We began with a nanobody modelled against a MerR family transcriptional regulator from Bacillota, possibly just one domain of that protein.

The target: MTQYTSGQFAKLANATLRTIRYYDKEGLLKPSFVASNGFRFYNDNDLIKLQQILLFKYLGFSLAEIKSMNLNDVDPLTLSNALFVQKKMVEEKIG

The starting nanobody: QVQLQESGGGLVQPGGSLRLSCAASGTDDDTNNMGWYRQAPGKERELVASISDGGIISYAESVEGRFTISRDNVKNTLYLQMNSLKPEDTAMYYCRDYDDESWGQGTQVTVSS

Residues are numbered sequentially along each chain, not by an antibody scheme. Every structure and binding outcome here was computed, and none was measured.

The nanobody sat with all three CDR loops on the target. Its Asn33, Ser50, Ser52 and Tyr98 gathered around the target's Phe39, on a strand. CDR1 reached the target's helical Leu17 and Arg21, CDR2 paired Asp53 with Arg21 and Arg40, and an acidic stretch of CDR3 met the target's Gly7, Gln8 and Lys11. A script chose the swaps, making each step on the best design so far, which I'll call the working design.

## Step 1: Thr31Glu/Ser52Leu/Asp53Glu

The binder's Thr31 had hydrogen-bonded to the target's Arg21, Ser52 had rested on Gly38 and Phe39, and Asp53 had formed salt bridges with Arg21 and Arg40. This form of the binder was predicted to grip less tightly. No reliable pose emerged, so we could not tell which swap was responsible.

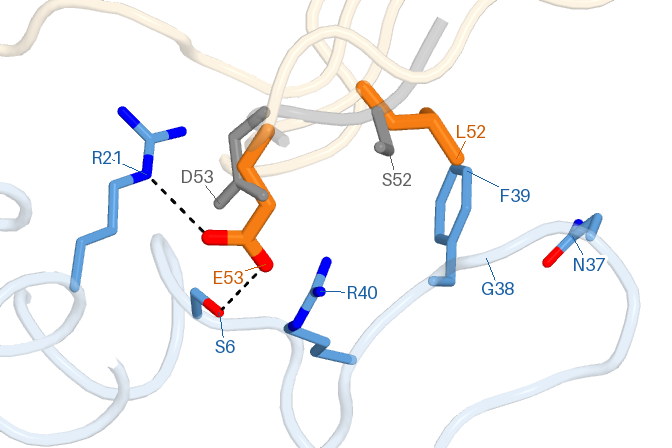
Asp53Glu and Ser52Leu near the target's Arg21, Gly38, Phe39 and Arg40, with old side chains gray, new ones orange and target residues blue. These views use one predicted model apiece and draw its polar contacts as dashes; the description keeps to bonds found in a majority of the models.

## Step 2: Asp28Gln/Thr31Trp/Tyr98Ala

The binder's Asp28 had no lasting contact, Thr31 bonded to the target's Arg21, and Tyr98 lay against Phe39. With these swaps, the modelled hold loosened. The binder could not be placed with confidence. Losing a ring beside Phe39 may have hurt, but so may the bulky tryptophan.

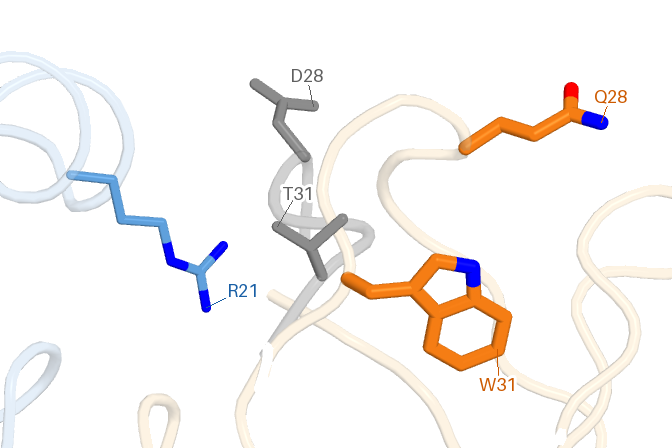
Thr31Trp and Asp28Gln, shown with the target's Arg21.

## Step 3: Gly54Glu

Gly54, in the binder's CDR2, had made no consistent contact. The thing to know about Gly54Glu is that it left the predicted interaction about where it was. The glutamate formed a salt bridge with the target's Arg40, while the binder's Thr31 lost a hydrogen bond to Arg21. Perhaps gain and loss cancelled. We kept the starting design.

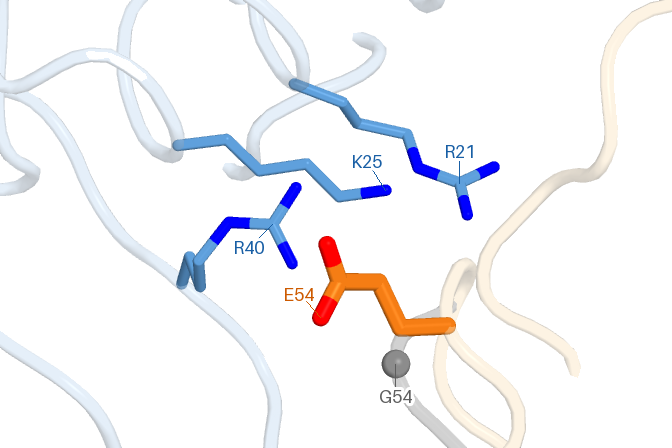
Gly54Glu with the target's Arg21, Lys25 and Arg40.

## Step 4: Asn33Glu/Ser58His/Asp99Tyr

The binder's Asn33 had touched the target's Phe39, Ser58 had touched Asn37, and Asp99 had bonded to the backbone of Gly7. Predicted affinity after these swaps was reduced. With no trustworthy pose, there were no contacts to explain the drop.

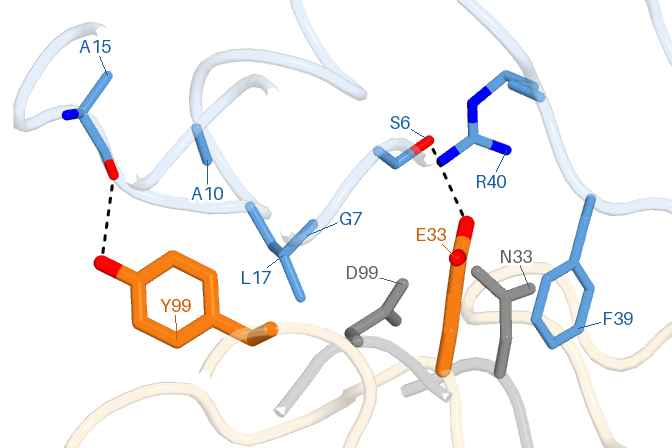
Asp99Tyr and Asn33Glu, with target residues including Ser6, Gly7 and Phe39.

## Step 5: Asp30Glu/Asn33Glu/Asp53Leu

The binder's Asp30 had only grazed the target's Arg18, while Asn33 met Phe39 and Asp53 paired with Arg21 and Arg40. This binder was expected to bind less avidly than the working design. Its placement was uncertain too. Leucine cannot form salt bridges, a plausible cost, though glutamate at 33 was also suspect.

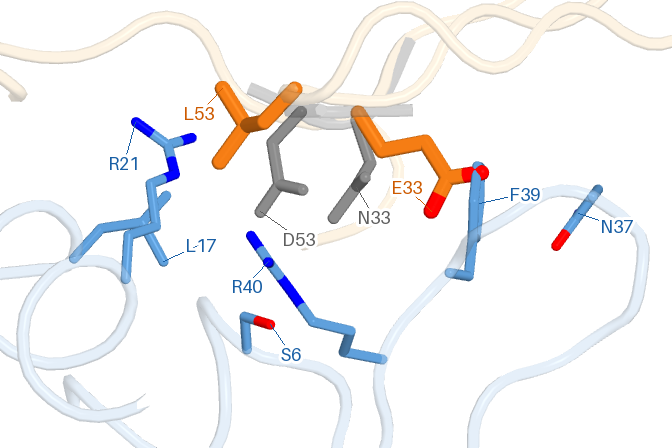
Asp53Leu and Asn33Glu laid onto the earlier design's pose, near the target's Arg21, Phe39 and Arg40.

## Step 6: Ser50Thr

The binder's Ser50 had leaned on the target's Phe39. Against the working design, Ser50Thr roughly tied on predicted affinity. Threonine made the same contact, so its extra methyl group apparently added little. The starting design stayed.

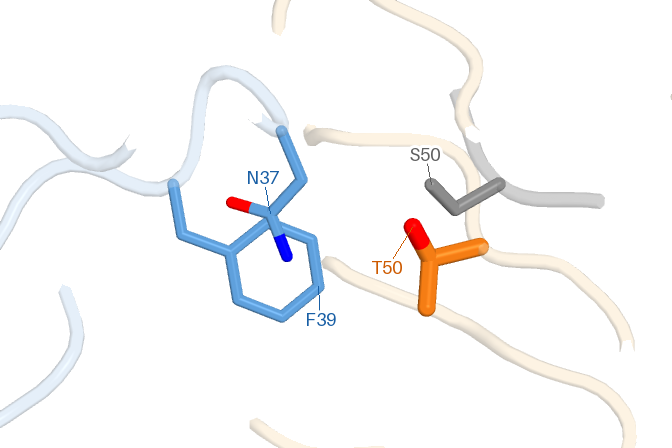
Ser50Thr beside the target's Asn37 and Phe39.

## Step 7: Asn33Tyr/Ser50Thr/Tyr98Trp

All three of the old binder residues had bordered the target's Phe39. The Asn33Tyr/Ser50Thr/Tyr98Trp form was predicted to grip more tightly, and it became the working design.

Tyr33 spread across the target's Thr5, Phe39, Arg40 and Phe41, hydrogen-bonding to Ser6 and to the backbones of Ser6 and Arg40. Thr50 bonded to Asn37, and Trp98 stayed on Phe39 while its backbone bonded to Gln8. The binder's Asp99 gained contacts with Thr5 and Gln8, though Thr31 let go of Arg21.

Tyrosine offers a ring for packing and a hydroxyl for bonding, which seemed to suit this partly aromatic, partly polar patch. Still, the swaps came together, and we knew only that Ser50Thr alone had done little.

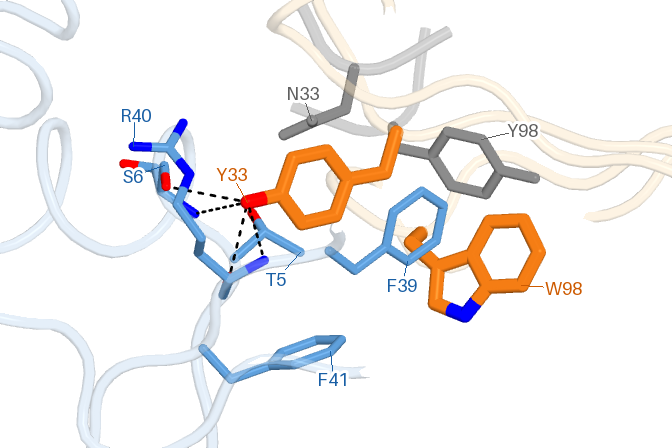
Asn33Tyr and Tyr98Trp among the target's Thr5, Ser6, Phe39, Arg40 and Phe41.

## Step 8: Gly54Glu

In the new working design, the binder's Gly54 just brushed the target's Arg21. With Gly54Glu, the computed hold tightened, and we carried the swap forward. Glu54 lay against Arg21 and formed a salt bridge with Arg40.

Recall that this swap had been neutral in step 3. This time Thr31 had no bond to Arg21 left to lose, which may be why the added charge paid off. The value of a swap depended on its surroundings.

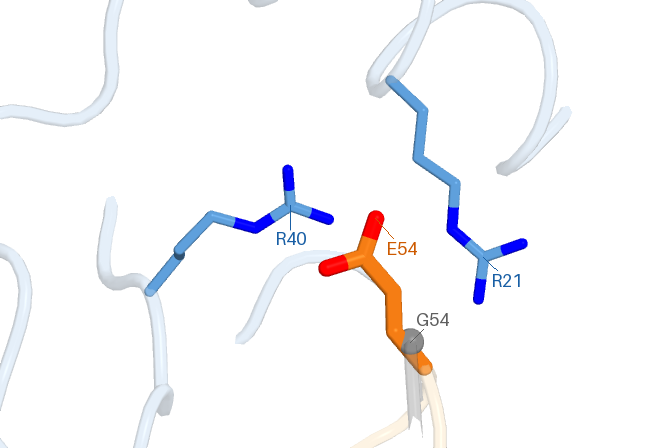
Gly54Glu with the target's Arg21 and Arg40.

## Step 9: Tyr33Arg

The binder's Tyr33 had covered the target's Thr5, Phe39 and Phe41 and bonded to Ser6 and the Arg40 backbone. The thing to know about Tyr33Arg is that it greatly weakened the predicted interaction. No dependable pose remained. Arginine probably could not replace the ring's packing, and it would have brought positive charge near the target's Arg40.

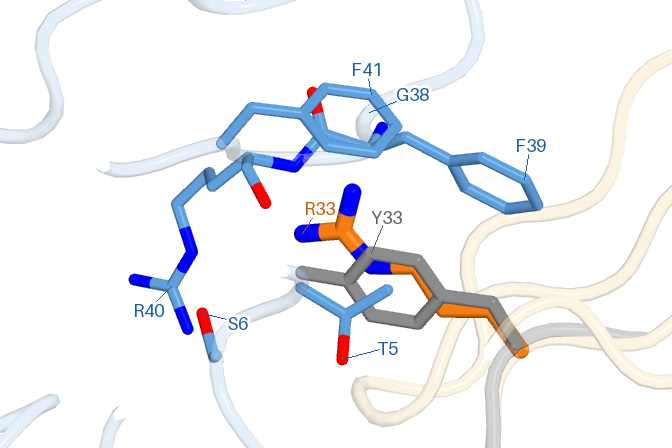
Tyr33Arg laid onto the earlier design's pose, by the target's Thr5, Ser6, Phe39, Arg40 and Phe41.

## Step 10: Asp28Ile/Ser52Gly/Trp98Phe

The binder's Asp28 had no regular partner, Ser52 and Trp98 both touched the target's Phe39, and Trp98's backbone bonded to Gln8. Predicted affinity after these swaps was sharply reduced.

Ile28 found no partner either, Gly52 scarcely reached Phe39, and Phe98 kept that contact without the Gln8 bond. The binder's Tyr33 lost Phe41 and its bond to the Ser6 backbone, and Asp53 lost a backbone bond to Arg21, although Glu54 gained a salt bridge there. Shrinking two side chains around Phe39 may have unsettled their neighbors.

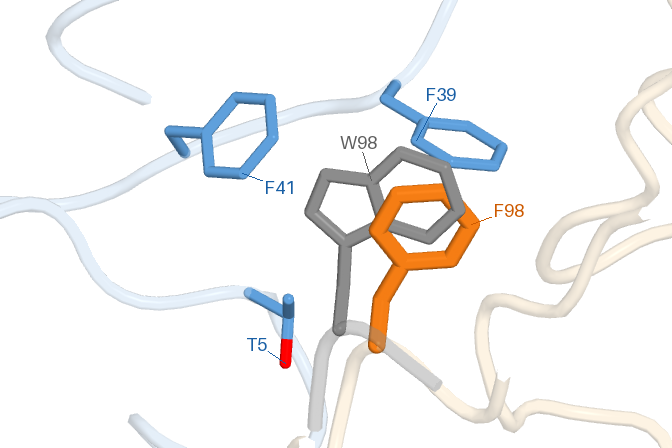
Trp98Phe with the target's Thr5, Phe39 and Phe41.

## Step 11: Thr31Asn/Ser52Asn/Asp100Glu

By now the binder's Thr31 only skimmed the target's Leu17, Ser52 rested on Phe39, and Asp100 had no stable contact. This binder was expected to bind more avidly than the working design, and it took over that role.

Asn31 made no steady contact. Asn52 lay on the target's Gly38 and Phe39 and bonded to the Gly38 backbone, while Glu100 formed a salt bridge with Lys11. The binder's Asp53 also picked up Leu17, and Ile56 slipped off Gly38. Longer reach at 52 and 100 was a likely explanation, though neither swap was tested alone.

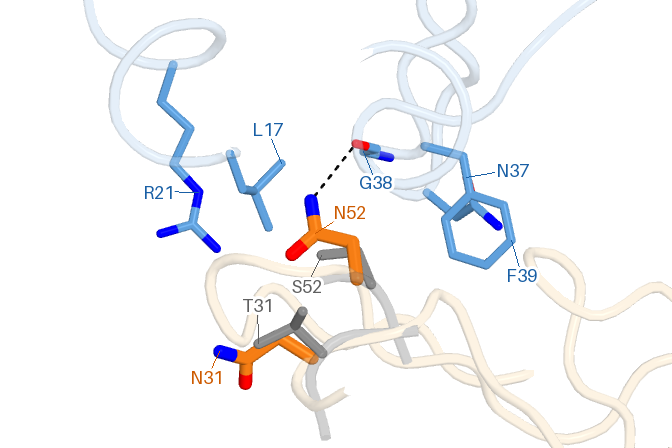
Ser52Asn and Thr31Asn, with target residues including Leu17, Arg21, Gly38 and Phe39.

## Step 12: Tyr33Asp

The binder's Tyr33 had been spanning the target's Thr5, Ser6 and Phe39 through Phe41. Against the working design, Tyr33Asp lost heavily on predicted affinity.

Asp33 touched only Phe39, and the pose shifted. The backbones of the binder's Asp30 and Asn31 found Arg21, but Asp29 lost a salt bridge to Lys11, and Asp53 lost Leu17 and its backbone bond to Arg21. Since both a positive and a negative replacement had fared badly, the missing tyrosine probably mattered more than the charge.

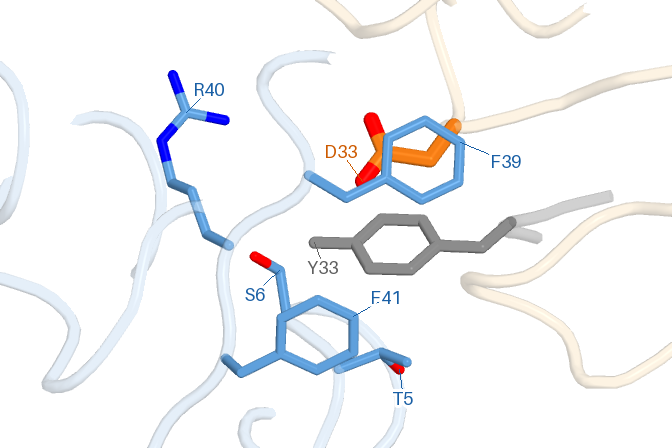
Tyr33Asp amid the target's Thr5, Ser6, Phe39, Arg40 and Phe41.

## Step 13: Asp53Met/Asp99Glu/Glu101Asn

The binder's Asp53 had engaged the target's Leu17, Arg21 and Arg40, Asp99 had bonded to Thr5 and Gln8, and Glu101 had bonded to Gln8. This form was predicted to grip far less tightly. It gave no credible pose. Losing the acid beside the arginines could have been costly, as could disturbing CDR3's hydrogen bonds.

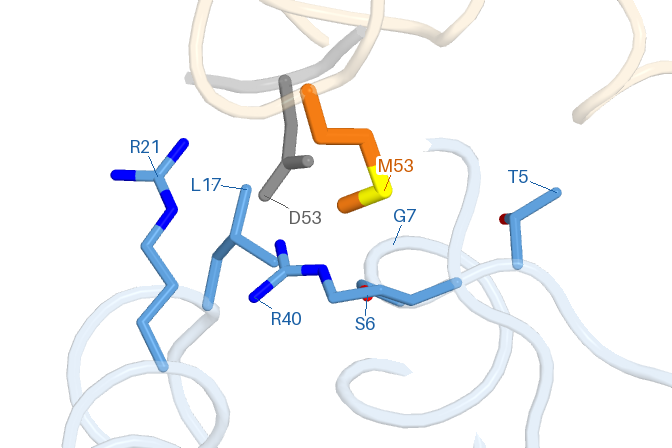
Asp53Met laid onto the earlier design's pose, with target residues including Leu17, Arg21 and Arg40.

## Step 14: Ile56Gln

The binder's Ile56 had made only glancing contact with the target's Asn37. With Ile56Gln, the modelled hold was essentially unchanged. Glutamine merely brushed Gly38, suggesting an edge position where either side chain would do. We kept isoleucine.

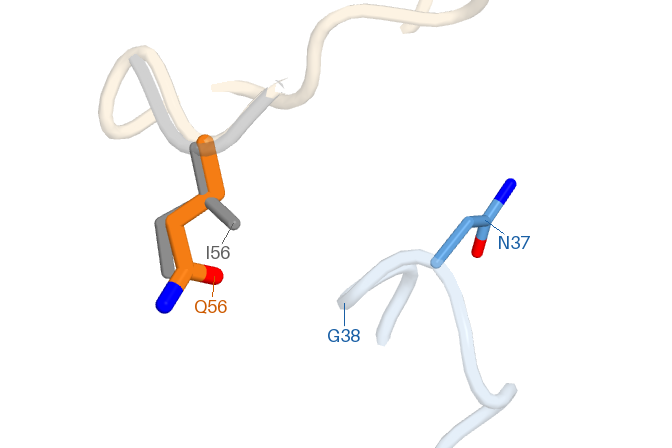
Ile56Gln near the target's Asn37 and Gly38.

## Step 15: Asn31Leu/Thr50Ser/Asn52Ser

The binder's Asn31 had no firm contact, while Thr50 and Asn52 both touched the target's Phe39 and bonded to Asn37 and the Gly38 backbone, respectively. The thing to know about these swaps is that they weakened the predicted interaction.

Leu31 grazed Arg21 and Ser50 kept threonine's contacts, but Ser52 lacked the bond to Gly38. The binder's Asn32 gained Ser6, Leu17 and Arg21, while Asp29 lost Lys11, Asp53 lost Leu17, and Tyr33 lost its bond to the Ser6 backbone. That fitted a useful role for asparagine at 52, without isolating it.

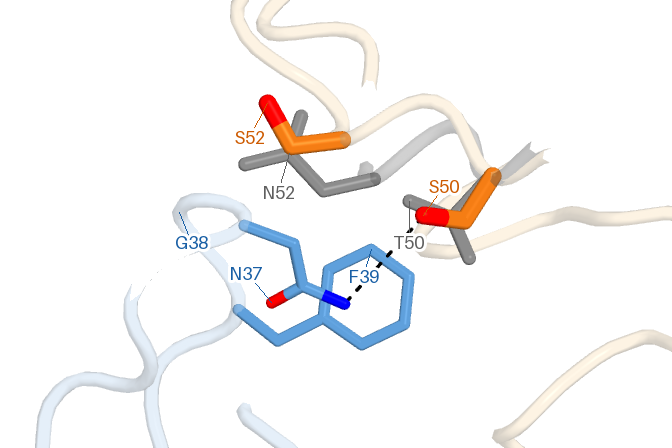
Asn52Ser and Thr50Ser along the target's Asn37, Gly38 and Phe39.

## Step 16: Tyr33Asn/Thr50Ser/Trp98Tyr

These swaps restored the binder's original residues at three positions around the target's Phe39, where Tyr33 had also reached Thr5, Ser6, Arg40 and Phe41, and Thr50 had bonded to Asn37. Predicted affinity afterwards was greatly reduced.

Asn33 kept only Phe39 and a bond to Ser6, Ser50 lost Asn37, and Tyr98 touched Phe39 with a backbone bond to Gln8. The binder's Asp53 also lost its salt bridge to Arg21. The later additions apparently could not make up for thinner packing at the center.

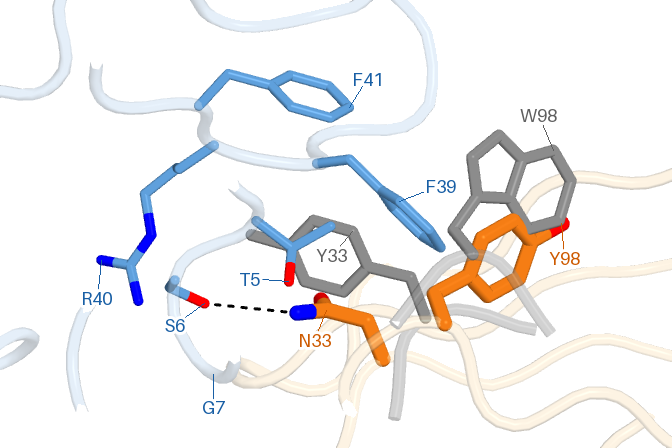
Tyr33Asn and Trp98Tyr, with target residues including Thr5, Ser6, Phe39 and Phe41.

## Step 17: Tyr33Arg/Thr50Gln/Asp53Gly

The binder's Tyr33 and Thr50 had flanked the target's Phe39, and Asp53 had paired with Arg21 and Arg40. This binder was expected to bind far less avidly than the working design. No convincing pose was found. Tyr33Arg alone had caused a large predicted loss, so we learned little about the other two swaps.

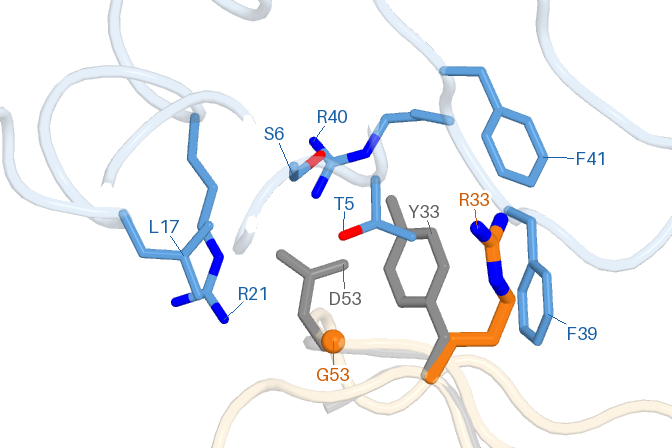
Tyr33Arg and Asp53Gly laid onto the earlier design's pose, near the target's Arg21, Phe39, Arg40 and Phe41.

## What the predictions favored

The best design overall came from step 11 and carried Thr31Asn/Asn33Tyr/Ser50Thr/Ser52Asn/Gly54Glu/Tyr98Trp/Asp100Glu. It was predicted to bind far better than the start, with moderate confidence in the modelled interface.

Its sequence: QVQLQESGGGLVQPGGSLRLSCAASGTDDDNNYMGWYRQAPGKERELVATINDEGIISYAESVEGRFTISRDNVKNTLYLQMNSLKPEDTAMYYCRDWDEESWGQGTQVTVSS

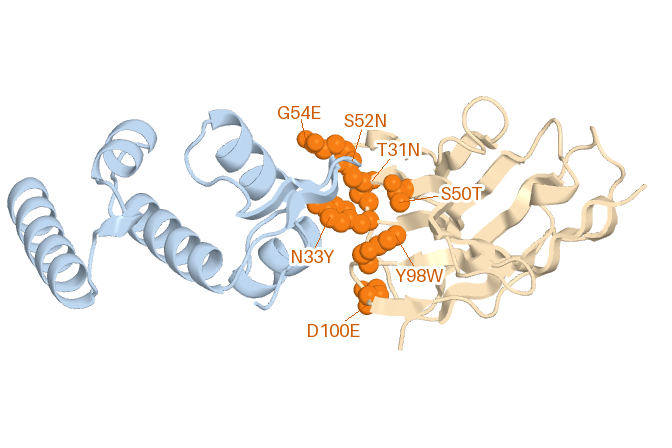
The whole final complex, with the target pale blue, the binder pale orange and side chains that differ from the start as orange spheres.

So what did this target want? Above all, the predictions favored enclosing its Phe39. The clearest need was tyrosine at binder position 33, packing against the strand while bonding to Ser6 and nearby backbone. Around it, the best design had a large aromatic at 98, threonine at 50 bonding to the target's Asn37, and asparagine at 52 bonding to the Gly38 backbone, though the gains at those positions came only in combinations.

They also favored acids facing the target's basic residues: the binder's Asp53 and Glu54 at Arg21 and Arg40, and Asp29 and Glu100 at Lys11. Of these, only Glu54 was tested alone, and it helped only after the Phe39 patch had been rebuilt. The binder's Asp99 and Glu101 supplied hydrogen bonds around the target's Thr5 and Gln8, while position 56 tolerated a polar swap.

The predictions argued most firmly against replacing the binder's Tyr33 with a charged residue. They also counted against shrinking the side chains around the target's Phe39 and against changing the binder's Asp53, although that aspartate was only ever replaced alongside other swaps.